# Shaping a nanobody against a PIN domain-containing protein

The target, a PIN domain-containing protein from Candidatus Lokiarchaeota archaeon (possibly one domain of it): MKLLIDTCTWLKLEMLNEDKLFDPLKIYDWMAIEITHQVLKELEYYNCKSIKEEKTKINPIENKRIYKNALGLNFDEADASILSFGRKSKSYIIVSEDGALLEYARINNFTALQLIDLFRIYFQKGLIESRKLYHLVKYLRKKKNITKRKRKEILEYREKSQLF

The starting nanobody: QVQLVETGGGLVQAGGSLRLSCAASGNSISKYDMGWYRQAPGKQRELVAAILPTGVTIYADSVQGRFTISRDNAKNAVYLQMNSLTPEDTAVYFCNAFYIDDDDYDGPYVYWGQGTQVTVSS

Computed backbone of the complex, before any changes:
């Protein structure tokens, strides 16, 4: 089993790291981590630092029919590329924070999780402690509706201000 | 509160199969992450398999393709089908129920069964 992680999830992991709540390197402690070329292109555009490219496999589009159908439903190329793996549910778990992507996955019986689901599993596996899980749940509750527009605003502000 | 009782453990030869059952009482398991854990002598308890309320299943690498977790919310039960057993599968197997309230965090609610022994002989 492998985790296929979309752009918005990587950006949220970066926010957790900036607030010192979760080290993104720890996401690699369970399953193999993968993305698509289209997700990588977005991560480069946003200058995302949470991903460890040397530990992450980069995939081409899997199912071209699903990809094109998702584009026709107004998913962008990165989201459509993630969804193109949806019929490989015995090999891939999609990880997303995007409500539209998650709803499409649910309707089509694709295997998908949110970060909060991963953190619950990490707690049960003993990879994080109960107090850490409590803080992560509280943080994600406050931030649960970040849109792509809001993400762009946050990243543009950080680039202009050099907030490091 | 949830009470969990495991059954189906025992002695089996390598290559054999067992089916574990976990009966839940006190509350419906429909909202719970349900799981099977195991603990071998001298080792820490480890996750074997989990099944989320959505039906999503997660397996440890060591059991992937050999073990199958399932749930039956109508019977308030969880099952573990174990095939192609090896001596390394010898452990006490525990049923687990886990819940965290996203709206009003009151802590994780974690419940354990008493465990059932599985012994795989060579």
């Amino acid at each position: 089993m492998k985790l296929l992680i979309d752009t918005c999830t990587w950006l949220k992991l970066e926010m957790l790291n900036e607030d010192k709540l979760f080290d993104p390197l720890k996401i690699y402690d369970w399953m193999a981590i993968e993305i698509t070329h289209q997700v990588l292109k977005e991560l480069e555009y946003y200058n995302c630092k949470s991903i460890k490219e040397e530990k992450t496999k980069i995939n081409p589009i899997e199912n071209k029919r699903i990809y094109k159908n998702a584009l026709g439903l107004n998913f962008d190329e990165a989201d459509a590329s993630i969804l193109s793996f949806g019929r490989k549910s015995k090999s891939y778990i999609i990880v997303s924070e995007d409500g539209a992507l998650l709803e499409y996955a649910r309707i089509n019986n694709f295997t998908a999780l949110q970060l909060i689901d991963l953190f619950r599993i990490y707690f049960q596996k003993g990879l994080i402690e109960s107090r850490k899980l409590y803080h992560l749940v509280k943080y994600l509750r406050k931030k649960k509706n970040i849109t792509k527009r809001k993400r762009k605003e946050i990243l543009e502000y950080r680039e202009k201000s050099q907030l490091f | 509160q949830v009470q969990l009782v495991e059954t189906g453990g025992g002695l089996v030869q390598a290559g054999g199969s067992l089916r574990l059952s976990c009966a839940a009482s006190g509350n419906s398991i429909s909202k719970y992450d349900m799981g099977w854990y195991r603990q071998a002598p001298g080792k820490q308890r480890e996750l074997v398999a989990a099944i989320l309320p959505t039906g999503v299943t997660i397996y440890a690498d060591s059991v992937q393709g050999r073990f199958t977790i399932s749930r039956d919310n109508a019977k308030n039960a969880v099952y573990l089908q174990m095939n192609s057993l090896t001596p390394e599968d010898t452990a006490v197997y525990f049923c687990n129920a886990f819940y965290i309230d996203d709206d009003d965090y009151d802590g994780p609610y974690v419940y354990w069964g008493q465990g059932t022994q599985v012994t795989v002989s060579s």

The site is mostly helical. It combines the target's hydrophobic I121, F123, L133, Y134 and V137 with its polar or charged D117, R120, Q124 and R141. Numbering is sequential along each chain, not by an antibody scheme.

The structures are computed, so read every effect on binding as a prediction rather than a measurement. All changes are in the binder, and each variant is compared with the parent sequence, the best design so far.

## CDR3 and its neighbors

Problem: The binder's Y105 rests on target Y134 and its P108 on target F123, while T54 has no steady partner. What do T54N, Y105E and P108V do together?

Solution: Predicted affinity is far lower, and no reliable pose emerges. Losing two rings that lie against aromatic residues may be responsible, but no single change is isolated.

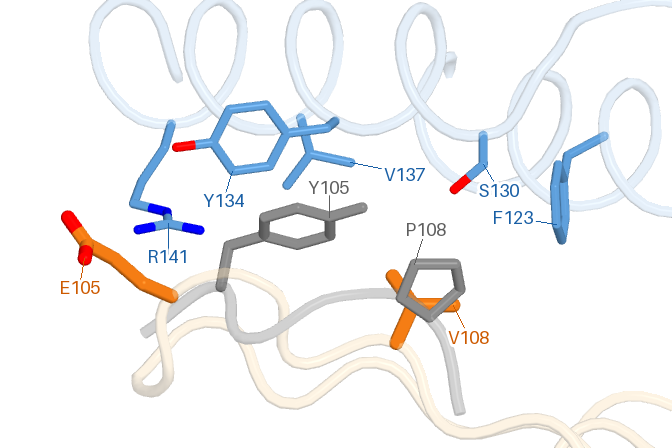
Y105E and P108V overlaid on the parent's pose near F123 and Y134, with old side chains gray, new ones orange and target residues blue. Dashes in these pictures mark polar contacts in a single prediction; the text counts only contacts that most of the models share.

Problem: The binder's I58 contacts target W30 and I121, N96 grazes Q124, and F98 lies against R120, F123 and Q124. How does a variant with I58M, N96D and F98L fare?

Solution: Its predicted affinity is much lower, and its placement is uncertain. Reshaping two hydrophobic contacts while adding a charge may spoil the fit.

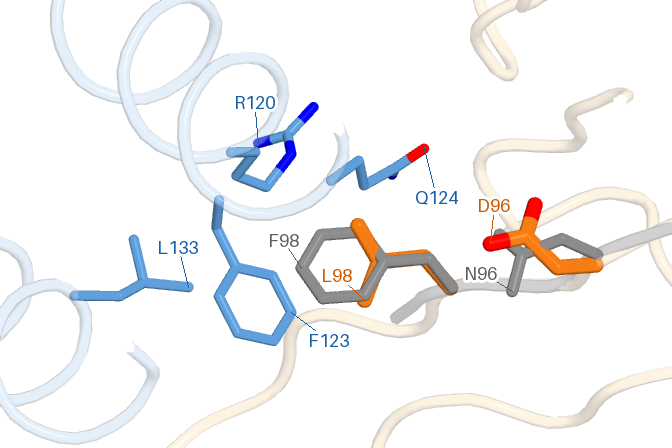
F98L and N96D on the parent's pose, beside target R120, F123 and Q124.

Problem: The binder's D33 forms a salt bridge with target R120, and D102 has a backbone hydrogen bond to R141. What if D33N and D102Q accompany F98L?

Solution: Predicted affinity is far lower, with no dependable pose. Neutral asparagine cannot keep the salt bridge, a plausible cost alongside the missing phenyl ring.

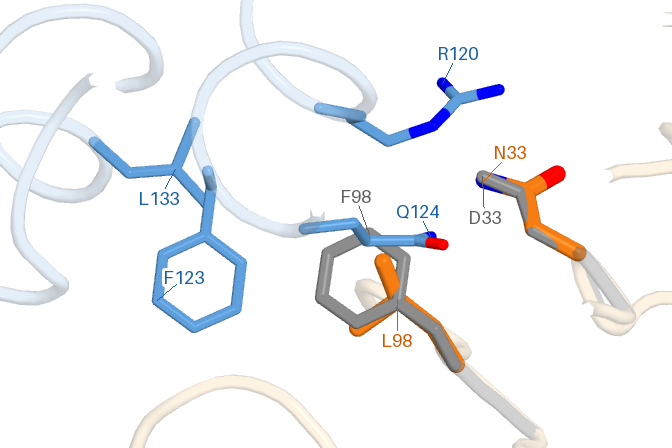
F98L and D33N on the parent's pose, near target R120 and Q124.

Problem: The binder's V56 touches target T111 and L113, and I100 sits among R120, L133 and V137. What follows from V56I with I100Y?

Solution: Predicted affinity is lower. Both side chains grow and might crowd the interface, though the pose is too uncertain to tell.

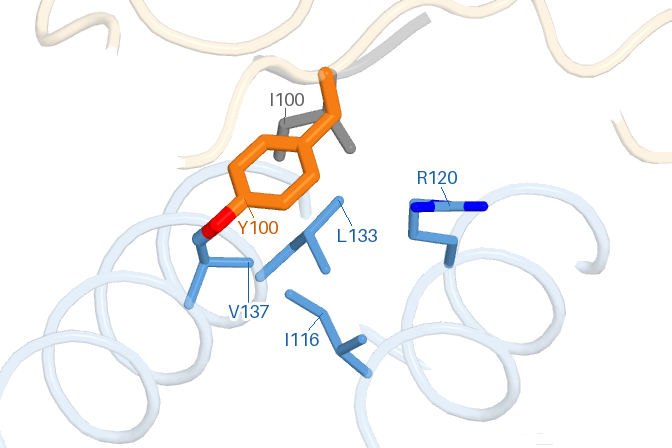
I100Y among target I116, R120, L133 and V137.

Problem: What does I100P alone do at that contact with target R120, L133 and V137?

Solution: It gives lower predicted affinity and no settled pose. Proline restricts the backbone and has less reach, so it probably covers this patch poorly.

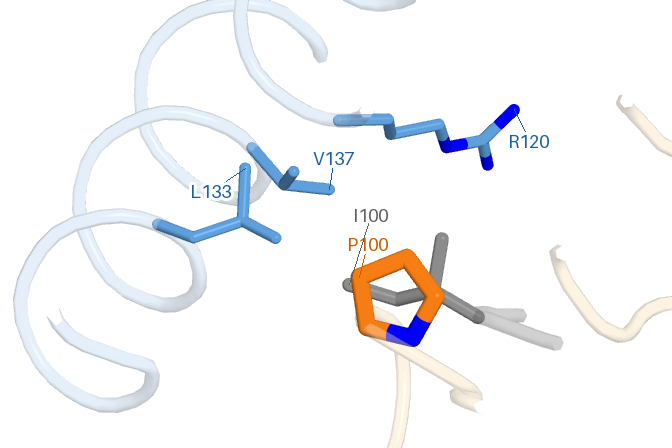
I100P beside target R120, L133 and V137.

Problem: In CDR2, L52 leans on target D117. What is the effect of L52N?

Solution: This change alone makes predicted affinity far lower and leaves the binder without a convincing placement. The position seems to need nonpolar packing despite its charged neighbor.

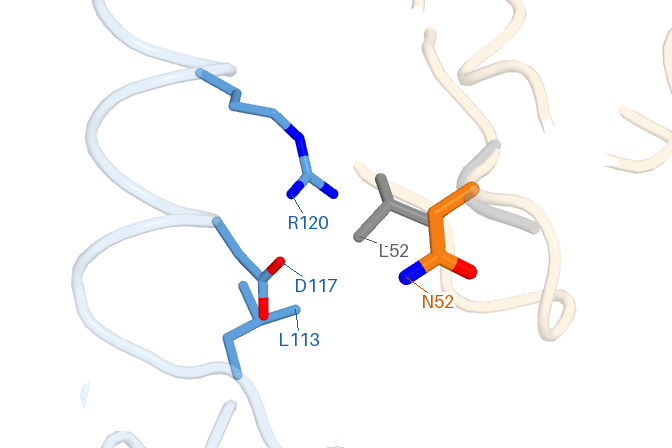
L52N on the parent's pose, near target L113, D117 and R120.

## Around the target's F123 and Y134

Problem: The binder's D104 brushes target R141, and V110 packs against F123. What happens with D104S and V110R?

Solution: Predicted affinity is higher, and this variant becomes the parent sequence. S104 has no steady contact and R110 only skims target F123 and Q124, so the contacts do not explain the gain.

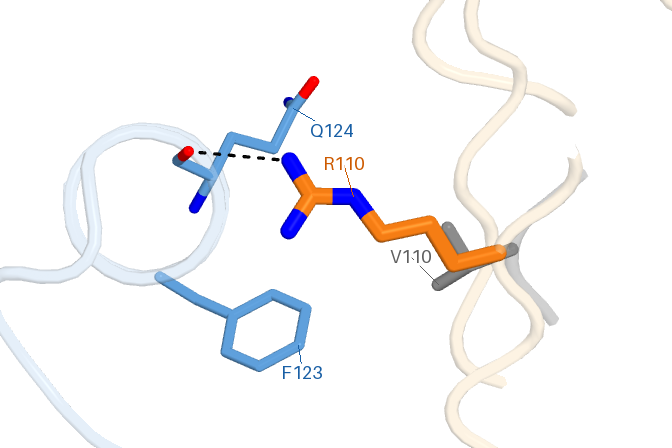
V110R beside target F123 and Q124.

Problem: The binder's D33 now pairs with target R120 and hydrogen-bonds to Q124, D102 grazes V137 and R141, and Y105 rests on Y134. How do D33N, D102Y and Y105W fare?

Solution: Predicted affinity is much lower, without a trustworthy pose. The lost charge at 33 is again a suspect, as is the added bulk in CDR3.

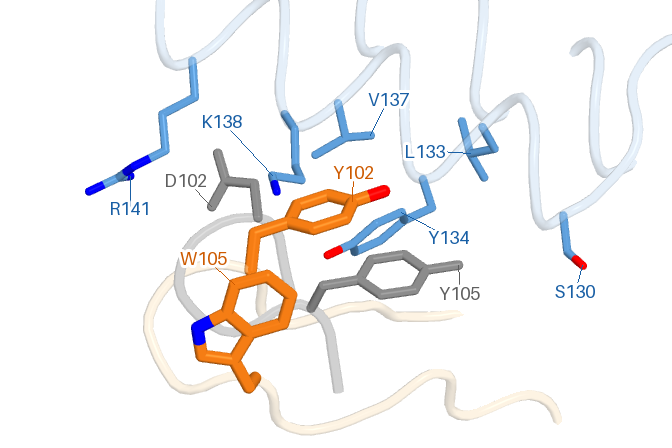
D102Y and Y105W on the parent's pose, near target Y134, V137 and R141.

Problem: The binder's F98 touches target R120, F123, Q124 and L133. What does F98I do?

Solution: It yields higher predicted affinity and joins the parent sequence. I98 keeps only the F123 and Q124 contacts, and D33 loses its bond to Q124. However, the binder's I58 gains target I93, and D102 forms a salt bridge with R141. The smaller side chain may let other parts of the interface settle closer.

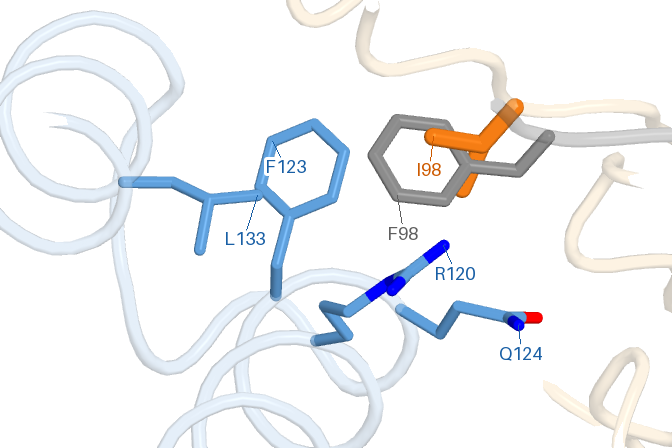
F98I among target R120, F123, Q124 and L133.

Problem: The binder's I100 still meets target R120, L133 and V137, while Y109 has no lasting contact. What comes of I100W with Y109E?

Solution: Predicted affinity is lower. W100 trades target L133 for I116, while the binder's V56 loses T111 and Y105 loses K138 and R141. The large ring may displace its neighbors in this setting, though the new charge at 109 could also matter.

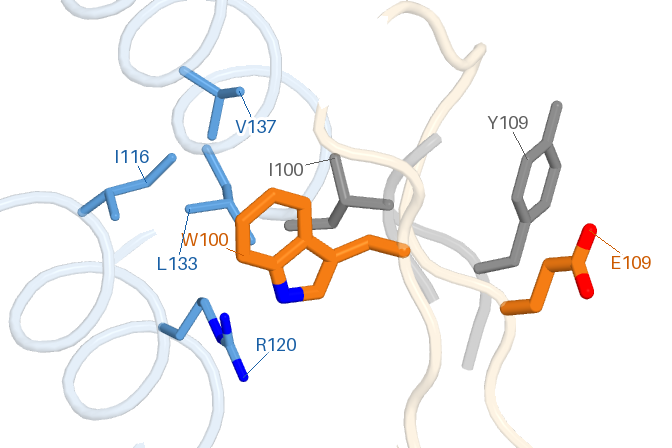
I100W and Y109E, with target I116, R120, L133 and V137.

Problem: The binder's D33 pairs with target R120, I58 covers W30, I93 and I121, and G107 just reaches Y134. What about D33E, I58P and G107W?

Solution: The combination has far lower predicted affinity and no reliable pose. Proline could distort the strand, tryptophan could strain the loop, and the longer acid could misalign the salt bridge.

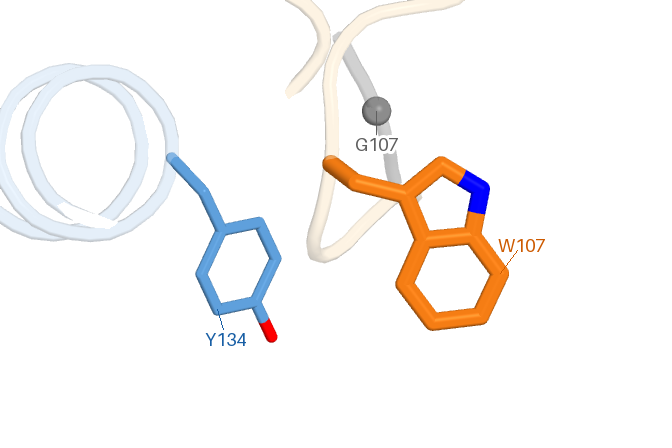
G107W on the parent's pose, beside target Y134.

## The target's D117, R120 and R141

Problem: The binder's D102 forms a salt bridge with target R141. What does lengthening it through D102E do?

Solution: Predicted affinity is about the same, so the parent sequence stays. E102 bridges to target R120 instead, touches V137 and makes a backbone hydrogen bond to R141, apparently an even exchange.

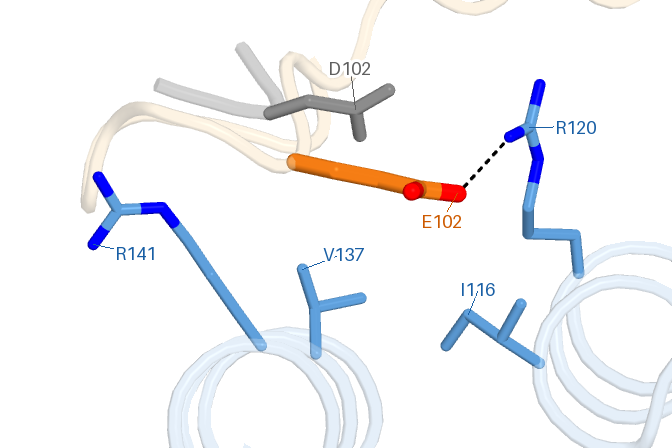
D102E near target R120, V137 and R141.

Problem: The binder's L52 lies against target D117 and I121. How does L52I compare?

Solution: Predicted affinity is lower. I52 touches the same residues, so the contacts offer no explanation, although a subtle difference in fit is possible.

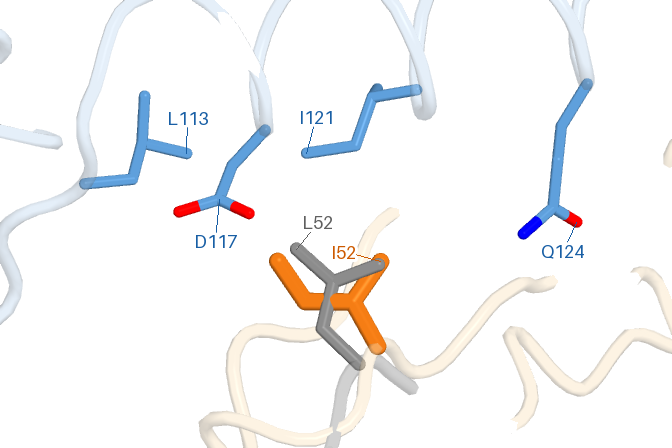
L52I beside target D117 and I121.

Problem: The binder's I98 contacts target F123 and Q124, and D102 pairs with R141. What results from I98F with D102E?

Solution: The result is lower predicted affinity. F98 regains target R120 and L133, but E102 merely touches V137, and the binder's L47 and P108 lose Q124 and L133, respectively. Since D102E alone is neutral, the ring probably carries the cost here, by itself or together with E102.

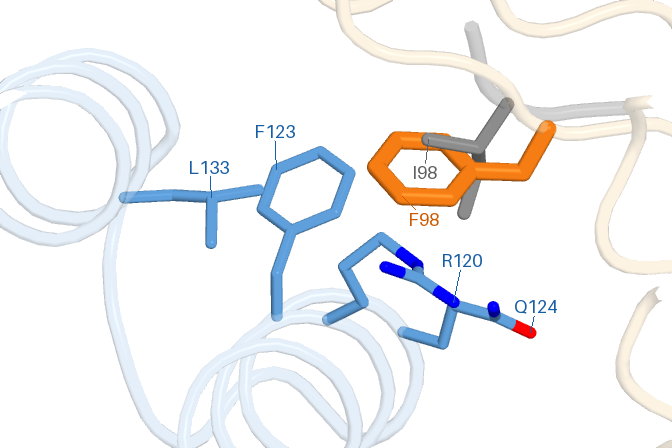
I98F among target R120, F123, Q124 and L133.

Problem: The binder's T54 lacks a steady partner, I98 touches target F123 and Q124, and I100 meets R120, L133 and V137. What do T54A, I98F and I100W do together?

Solution: Predicted affinity is higher, and all three enter the parent sequence. The pose shifts. A54 skims target T111, A112 and L113, and F98 adds R120 and L133. W100 covers L133, Y134 and V137, with a backbone hydrogen bond to R120.

Elsewhere, the binder's D33 and D101 gain hydrogen bonds to target Q124 and R141, respectively, while Y37 loses its bond to Q124. V56 exchanges target T111 for I93, which I58 releases. I98F and I100W each appear in earlier losing variants, so their value probably depends on each other or on A54.

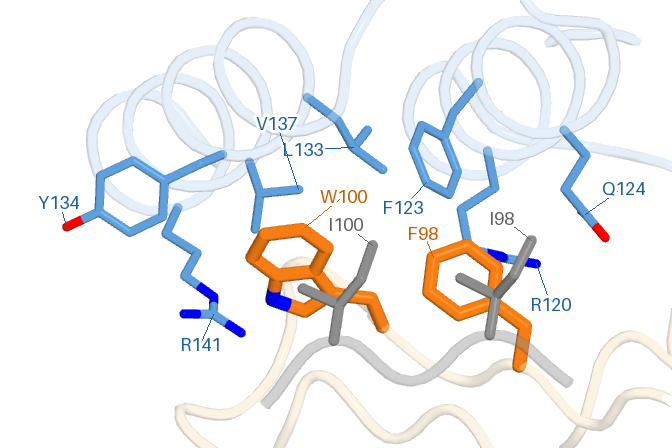
I100W and I98F, with target R120, F123, L133, Y134 and V137.

## The CDR3 tip and the face over Q124

Problem: The binder's N96 grazes target Q124, and Y105 now rests on R141. D102 touches target I116 and L140 and pairs with K144, close to the like-charged E97. How do N96D, D102E and Y105E fare?

Solution: Predicted affinity is far lower. D96 has no steady contact, E105 stays on R141, and E102 gives up K144 for R141 while remaining near E97. The binder's L52, F98 and D101 each lose a contact too. The broken salt bridge and extra negative charge may both contribute.

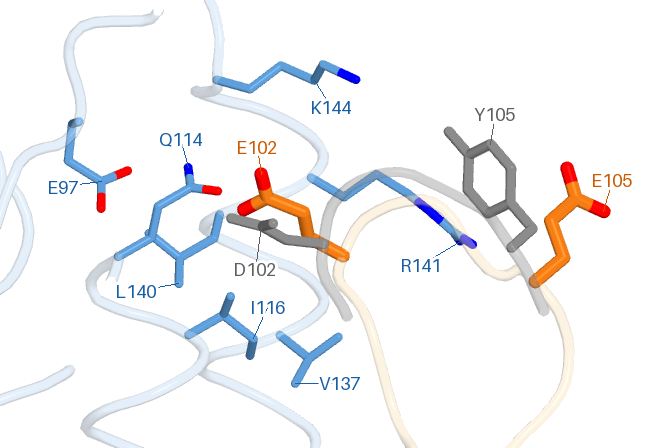
D102E and Y105E near target E97, R141 and K144.

Problem: The binder's L52 contacts target D117 and I121, while Y105 rests on R141 and D106 brushes it. What follows from L52V, Y105D and D106S?

Solution: Predicted affinity is essentially unchanged, and the parent sequence is kept. V52 retains only I121 and D105 scarcely reaches R141, but S106 gains a backbone hydrogen bond to that arginine and D102 packs against it. Gains and losses may cancel.

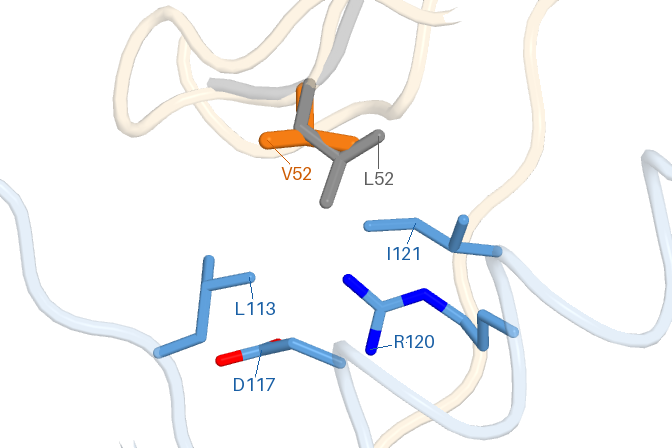
L52V beside target D117 and I121.

Problem: The binder's A50 lightly touches target Q124, F98 spans R120, F123, Q124 and L133, and R110 now lies on F123. What happens with A50W, F98L and R110M?

Solution: Predicted affinity is much lower. W50 presses on Q124, L98 only grazes it, and M110 has no steady partner. The binder's Y37 replaces D33 in bonding to Q124, L47 loses target K125, and W100 trades its hydrogen bond to R120 for packing. Uncovering F123 and crowding Q124 are plausible causes.

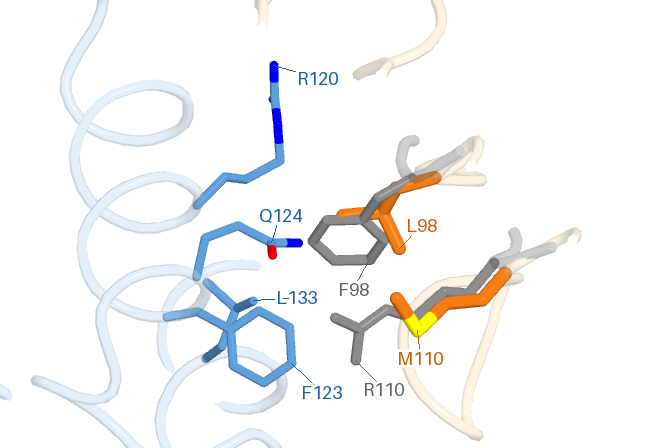
F98L and R110M near target R120, F123, Q124 and L133.

## The whole interface

The best design carries T54A, I100W, D104S and V110R, and its predicted affinity is far higher than the starting nanobody's, with a confidently modeled interface.

Its sequence: QVQLVETGGGLVQAGGSLRLSCAASGNSISKYDMGWYRQAPGKQRELVAAILPAGVTIYADSVQGRFTISRDNAKNAVYLQMNSLTPEDTAVYFCNAFYWDDDSYDGPYRYWGQGTQVTVSS

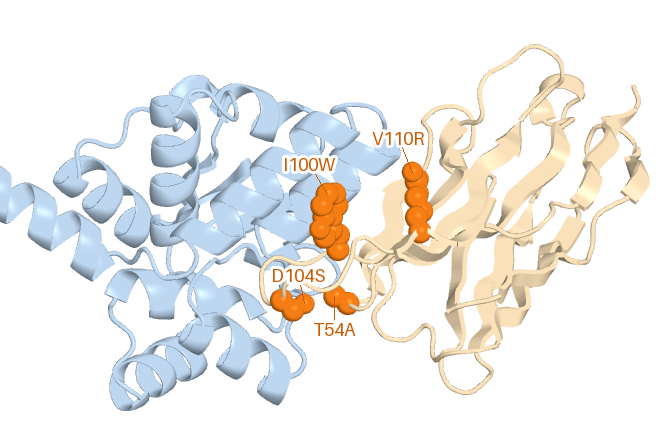
The final complex, with the target pale blue, the binder pale orange and side chains that differ from the start as orange spheres.

The predictions favor a hydrophobic center on the binder. F98 and W100, accompanied by A54, cover target F123, L133, Y134 and V137, although isoleucines do better in the earlier pose. In CDR2, nonpolar L52, V56 and I58 cover target I121, L113, I93 and W30.

Around this center, the favored design places acids opposite basic target residues: D33 at R120, and D102 and D103 at K144. CDR3 also holds target R141 through backbone hydrogen bonds and Y105, while R110 lies on F123.

The predictions argue directly against asparagine or isoleucine at 52 and proline at 100. D33N, N96D, F98L and Y105E also deserve caution: each recurs in variants with far lower predicted affinity, though none is tested alone.